The target is an anti-sigma factor antagonist from Streptomyces.

Target sequence: MPLPEVPYAHPHLVAYRAHGRTVLELAGEIDIAAALAIGPRLDRMTAVPEPLVVLDLTPTTFFDCSGLRMLHRAHRRITDRHGDLRIVCPHRLTRRLIAAAGPSRLPTVHTTLTAALPPSPADHVGRPTPPHRTG

Starting minibinder sequence: NRRRRNLLKRLLRVAQVEYVQNPDFQRAAPAIMIADLKGGSSEAIDEALKLIEELVKKYPPKNPEIKKEIEKLIKQLKQ

Predicted structure:
């Protein structure tokens, strides 16, 4: 039995479920120290069959090549398991970094979480909503 | 030096947009990022700055806004 998906909170990583997807929310400065700290958790959270993941960079304040390497690793692991990765990033410089580094095979980068999540079908029990966040 | 460390992080953030696919930058990037981990010692910052300056001289930025910001940050780091 694979480990159940457990809510996870760390200064740089919050994980939760929304619309049948695991949302991995990165926060703060995603530098080499942050990548070392949260990388193993990302590996565990993508080690399920057909992982459906949204990587949300909205709360980040810095993102460098260490973060990009972590993103590419997660994408490779998800693709190898026949899953799907979507990326949310409203930050212009970070989107330009992702675009400059990646071939066209990278996931589409959305500017809002709403755009990256499917609409709630009428048959969903208890309408899922993103966690309330102020900030 | 926290001020210089913050300036170096800003410089890296801008420079990587221009140079992420450049092999010389890819080779130098770990040393620049390790300067951040070493708590921004003056020696680590100076070495990282030198690597970025050499890159910029060899490969002048194509985007004028990025070029202006890089030049401003390098000047501030040398003060």
């Amino acid at each position: 039995m694979p480990l159940p998906e457990v809510p996870y909170a760390h200064p740089h990583l919050v994980a939760y479920r929304a619309h049948g997807r695991t949302v991995l929310e990165l926060a703060g400065e995603i530098d080499i120290a942050a990548a070392l700290a949260i990388g193993p958790r990302l590996d565990r959270m993508t080690a399920v069959p057909e992982p459906l993941v949204v990587l949300d960079l909205t709360p980040t304040t810095f993102f460098d090549c260490s973060g990009l390497r972590m993103l590419h690793r997660a994408h490779r692991r998800i693709t190898d398991r026949h899953g799907d990765l979507r990326i949310v990033c409203p930050h212009r410089l970070t989107r330009r970094l992702i675009a400059a580094a990646g071939p066209s095979r990278l996931p589409t980068v959305h500017t809002t979480l709403t755009a990256a999540l499917p609409p709630s079908p009428a048959d969903h029990v208890g309408r899922p909503t993103p966690p309330h966040r102020t900030g | 030096n926290r001020r210089r460390r913050n300036l170096l992080k800003r410089l890296l953030r801008v420079a990587q947009v221009e140079y992420v696919q450049n092999p010389d930058f890819q080779r130098a990037a770990p040393a620049i990022m390790i300067a951040d981990l070493k708590g921004g010692s003056s020696e680590a910052i100076d070495e990282a700055l030198k690597l970025i300056e050499e890159l910029v001289k060899k490969y002048p930025p194509k985007n004028p806004e990025i070029k202006k910001e890089i030049e401003k940050l390098i000047k501030q780091l040398k003060q």

Every structure and every change in binding described here is predicted, and none is measured.

The first step makes two replacements in the binder, Val20Trp in the loop after helix 1 and Phe25Met in helix 2. The starting design has no reliable placement on the target, so none of its residues can be assigned contacts. The variant scores below it and is also unplaced, leaving no structural explanation. The starting sequence remains the working design.

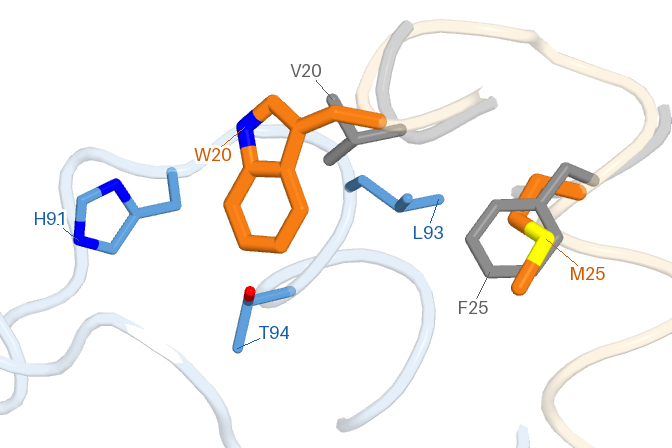
Val20Trp and Phe25Met near target His91, Leu93 and Thr94, with old side chains in gray, new ones in orange and target residues in blue. These views use one predicted model apiece and draw its polar contacts as dashes; the text counts only contacts that most of the models share.

Step two pairs Gln21Trp with Asn63Gln, changing two polar loop residues with no known partners. The pair is inferior by the score and is dropped. One replacement adds a large ring and the other lengthens an amide side chain, but their effects cannot be separated.

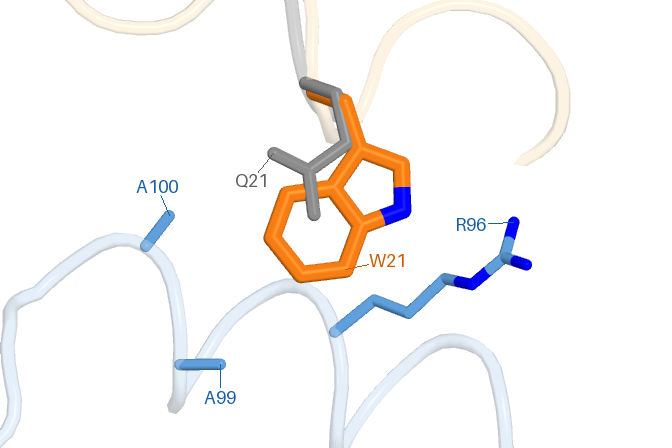
Gln21Trp beside target Arg96, Ala99 and Ala100.

Step three changes the loop valine alone, with Val20Pro. This variant is less likely to bind, by the model. Proline restricts the backbone, though without a dependable complex there is no telling whether that matters here.

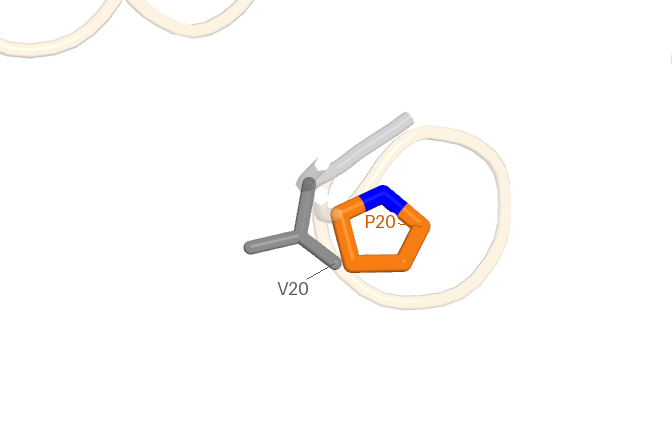
Val20Pro, with no target residue near enough to draw.

In step four, Ala31Leu swaps a methyl group in helix 2 for a larger hydrophobic side chain. It scores below the working design, and the binder's position stays too uncertain to suggest why.

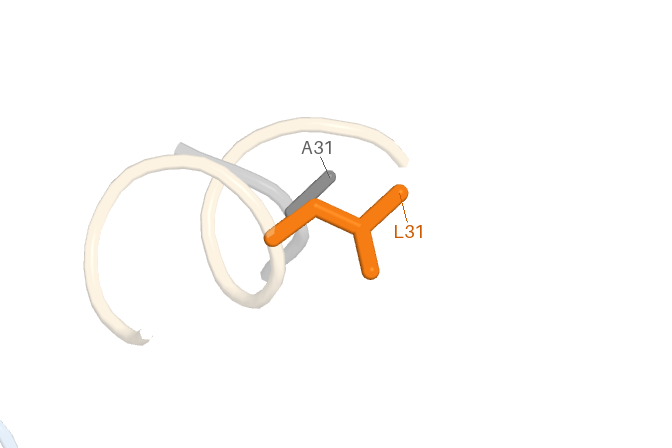
Ala31Leu, with no target residue within drawing distance.

Step five combines Leu12Phe in helix 1 with Phe25Tyr in helix 2, adding a ring at one site and a hydroxyl at the other. The result is inferior by the score. Neither new side chain can be tied to a target partner.

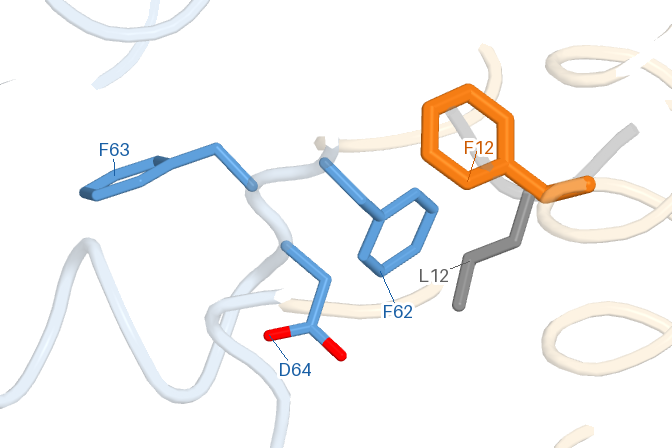
Leu12Phe with target Phe62, Phe63 and Asp64.

Step six moves a positive charge one turn along helix 1, through Arg13Ala and Gln16Lys. The model rates this variant less likely to bind. It has no settled orientation, and either replacement could be responsible.

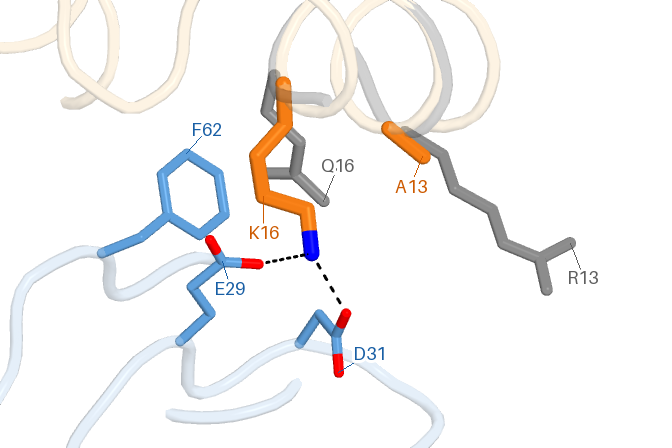
Arg13Ala and Gln16Lys near target Glu29, Asp31 and Phe62.

Step seven changes two aliphatic residues of helix 1 with Leu12Pro and Val17Phe. Together they score below the working design. Proline often disrupts a helix, which is a plausible cause, but there are no trustworthy contacts to examine.

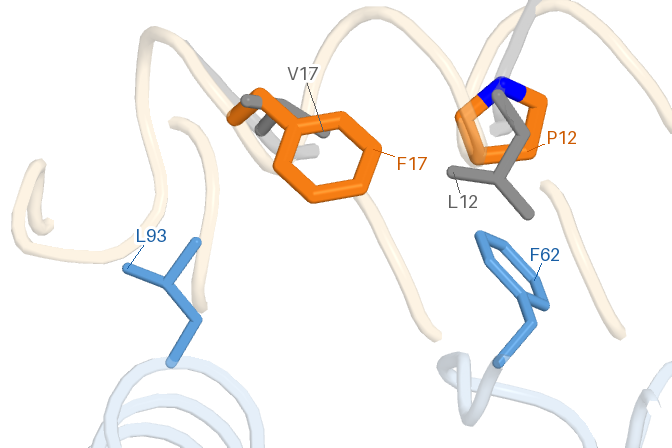
Leu12Pro and Val17Phe with target Phe62 and Leu93.

In step eight, Val17Leu and Val20Met lengthen two hydrophobic side chains where helix 1 meets the loop. By the score, the variant is inferior. The complex remains uncertain, and so does the reason.

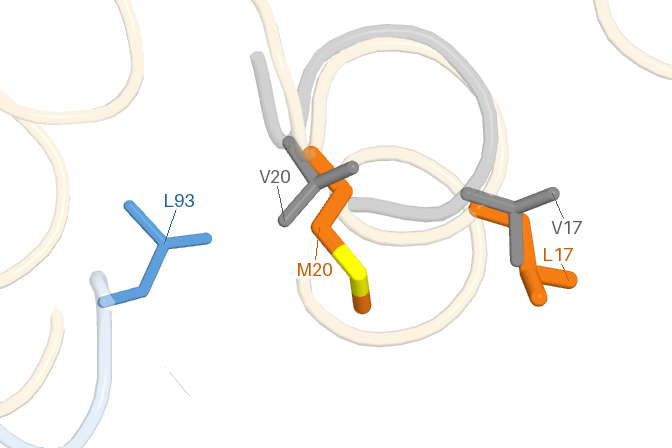
Val17Leu and Val20Met alongside target Leu93.

Step nine, Gln16Leu, trades a polar amide in helix 1 for a hydrocarbon of similar size. Binding becomes less likely, by the model. Leucine cannot make side-chain hydrogen bonds, although neither structure is firm enough to show one being lost.

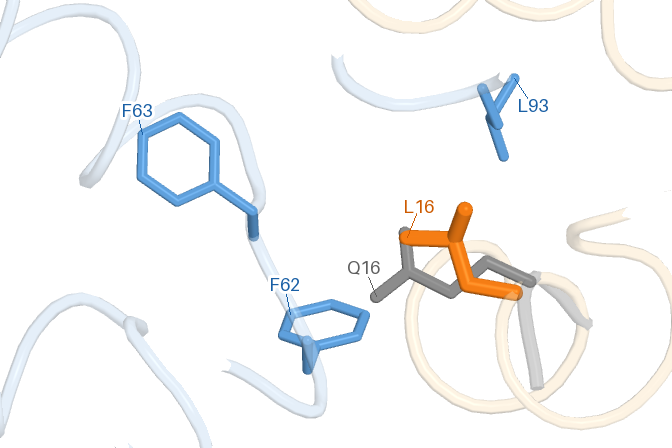
Gln16Leu near target Phe62, Phe63 and Leu93.

Step ten puts an aromatic side chain into helix 1 with Leu12Tyr. It scores below the working design and offers no credible interface to interpret.

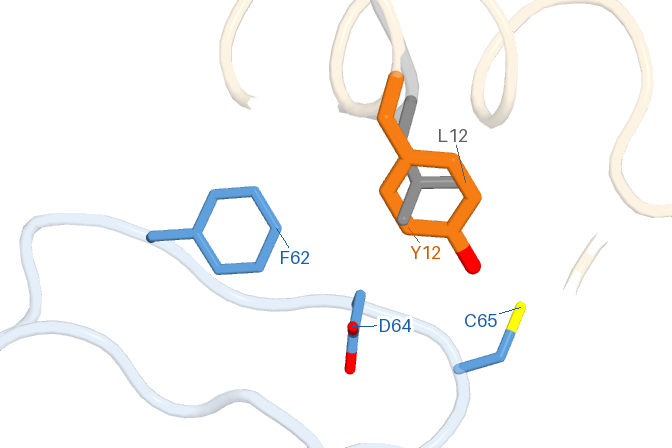
Leu12Tyr beside target Phe62, Asp64 and Cys65.

Step eleven joins Gln16Leu to Phe25Leu, removing the amide from helix 1 and a ring from helix 2. The combination is inferior by the score, as Gln16Leu is alone, and its placement is unresolved. The working design is still the starting sequence.

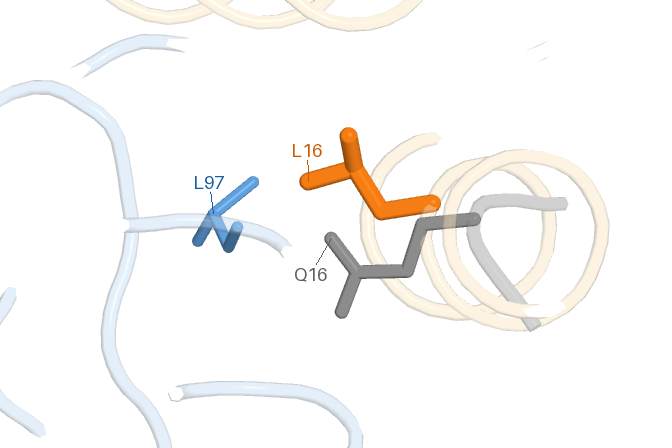
Gln16Leu with target Leu97.

Step twelve is Arg13Met, which replaces a long, charged helix 1 residue whose contacts are unknown. The variant scores far above the working design and takes its place. The binder now has a defined position, with Met13 lying against target Phe62, Phe63 and Leu93. This hydrophobic patch probably suits a flexible, nonpolar side chain much better than a charged group that must shed water to be buried. Arg13Ala also removes the charge, but it comes with Gln16Lys in step six, so the value of removing the charge alone is unknown.

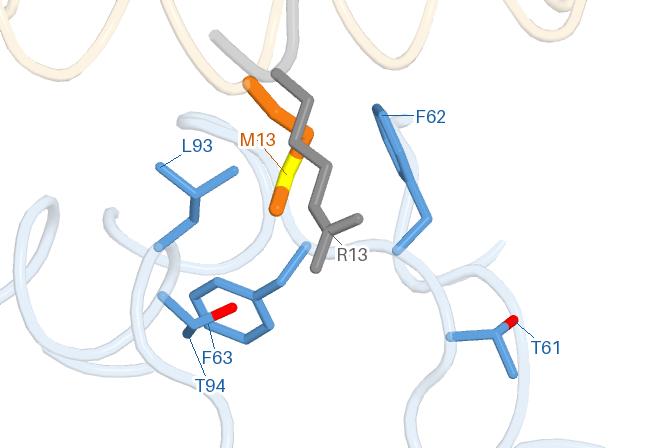
Arg13Met among target Thr61, Phe62, Phe63, Leu93 and Thr94.

Step thirteen adds Lys9Met and Met33Tyr to the Met13 design. In helix 1, binder Lys9 rests against target Glu29 and Phe62 and forms a salt bridge with the glutamate. In helix 2, binder Met33 touches target Ile32 and Asp64. The variant is far inferior by the score and is set aside. Met9 keeps only the contact with target Phe62, and Tyr33 only that with target Ile32. Elsewhere, binder Met13 loses target Leu93, binder Arg5 gains a salt bridge to target Asp31, and binder Asp36 leaves target Glu29 and touches Asp31. The lost lysine salt bridge and thinner packing may explain the drop, but the blame cannot be divided between the replacements.

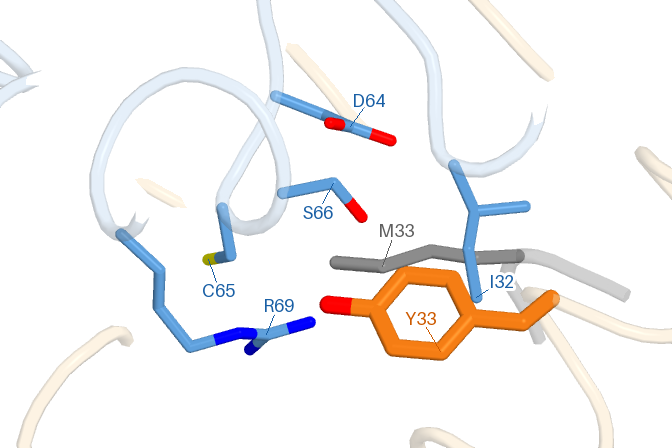
Met33Tyr near target Ile32, Asp64, Cys65, Ser66 and Arg69.

Step fourteen combines Lys9Asp with Leu12Tyr. Binder Lys9 pairs with target Glu29, while binder Leu12 only grazes target Phe62 and Asp64. By the model, this variant is far less likely to bind, and it is not kept. The binder loses its defined position. Aspartate would plausibly be repelled by the glutamate that lysine attracts, and tyrosine may be too bulky, but neither idea is tested separately on this working design.

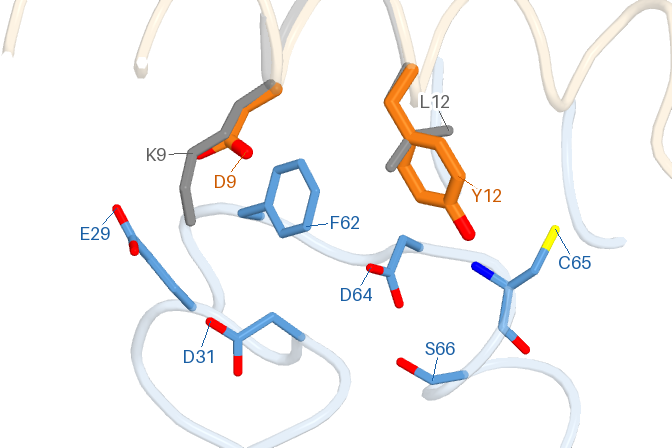
Lys9Asp and Leu12Tyr with target residues including Glu29, Asp31, Phe62 and Asp64.

Step fifteen, Arg10Met, changes a helix 1 residue that just brushes target Leu93. The variant scores about level with the working design, which keeps its arginine. Met10 finds no lasting contact, and a salt bridge from binder Arg5 to target Glu29 disappears at no evident net cost. The same exchange that matters so much at position 13 does little here, probably because position 10 lies at the rim of the interface.

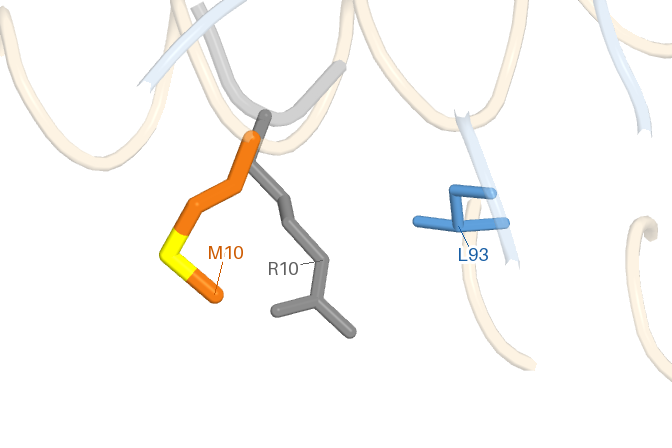
Arg10Met beside target Leu93.

Step sixteen is Gln16Val. The binder's glutamine hydrogen-bonds to the backbone of target Phe63 and Cys65 and lies against target Asp64, Cys65 and Leu97. The replacement scores far below the working design and is discarded. The binder can no longer be placed reliably. Valine is shorter and has no amide, so it likely removes an anchor that holds helix 1 in register. Leucine also fares poorly at this position in the starting design, which is consistent with that reading.

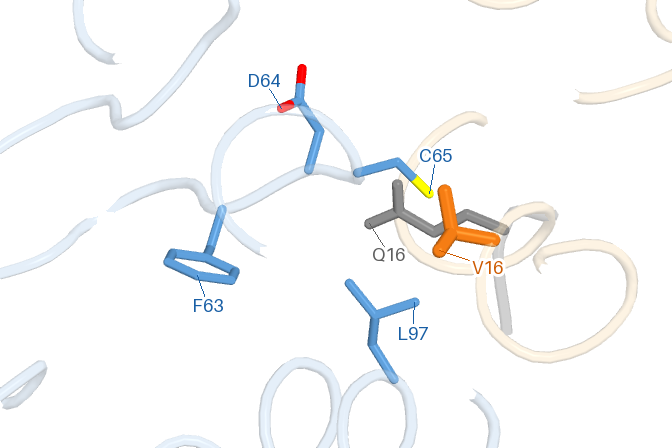
Gln16Val among target Phe63, Asp64, Cys65 and Leu97.

Step seventeen pairs Leu12Ile with Asp36Ser. Binder Leu12 makes only glancing contact with target Phe62 and Asp64, and binder Asp36, in helix 2, sits near the like charges of target Glu29 and Asp31. The pair is far superior by the score, and both replacements enter the working design. Ile12 settles against target Phe62, while Ser36 has no consistent partner. Binder Leu37 gains contact with target Asp31, and binder Gln21 exchanges its contact with target Ala101 for a hydrogen bond to the backbone of target Ala100. Relief of charge repulsion and a closer fit could both contribute, but neither replacement is tried alone.

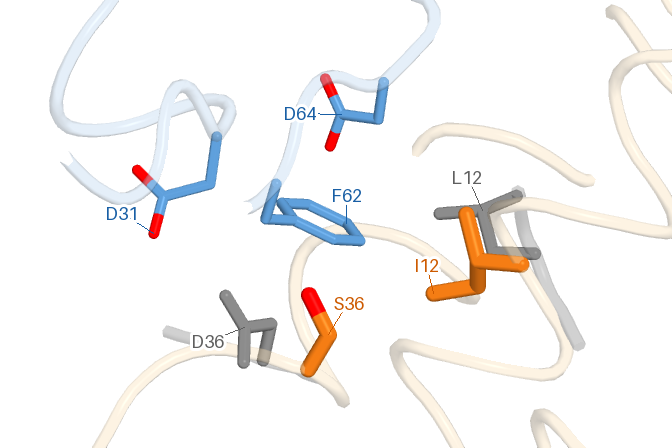
Leu12Ile and Asp36Ser near target Asp31, Phe62 and Asp64.

The best design overall carries Leu12Ile, Arg13Met and Asp36Ser. It scores far above the start, and its interface is predicted with confidence.

Final sequence: NRRRRNLLKRLIMVAQVEYVQNPDFQRAAPAIMIASLKGGSSEAIDEALKLIEELVKKYPPKNPEIKKEIEKLIKQLKQ

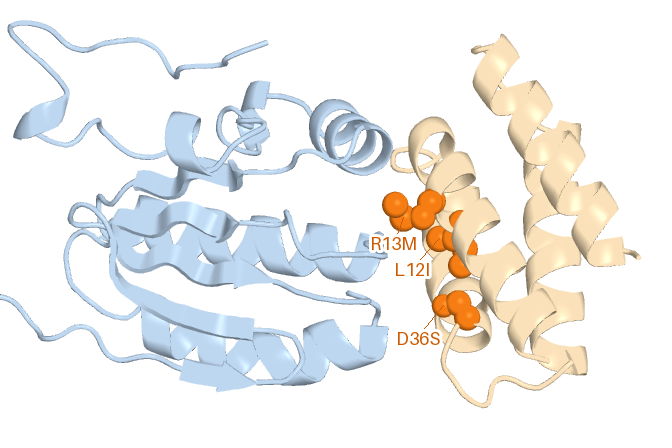
The whole final complex, with the target in pale blue, the binder in pale orange and the side chains changed by Leu12Ile, Arg13Met and Asp36Ser as orange spheres.

Against this target, the predictions favor a binder whose first helix combines hydrophobic packing with well-placed polar groups. The clearest evidence supports a flexible, nonpolar methionine at position 13, facing target Phe62, Phe63 and Leu93, and a glutamine at position 16 that reaches the backbone of target Phe63 and Cys65. Paired replacements give less direct support to a positive charge at position 9 opposite target Glu29, an aliphatic isoleucine at 12 against target Phe62, and a small neutral residue at 36.

Around this core, binder Val17 and Val20 cover target Leu97, and binder Gln21 bonds to the backbone of target Ala100. Binder Phe25, Met33, Leu37 and Ile66 meet target Cys65, Asp64, Ile32 and Arg96 respectively, although what these surrounding positions require is less well established. The predictions argue against arginine in the hydrophobic patch and against losing the amide at position 16. More tentatively, they disfavor aromatic bulk at position 12 and acidic side chains near target Glu29 and Asp31.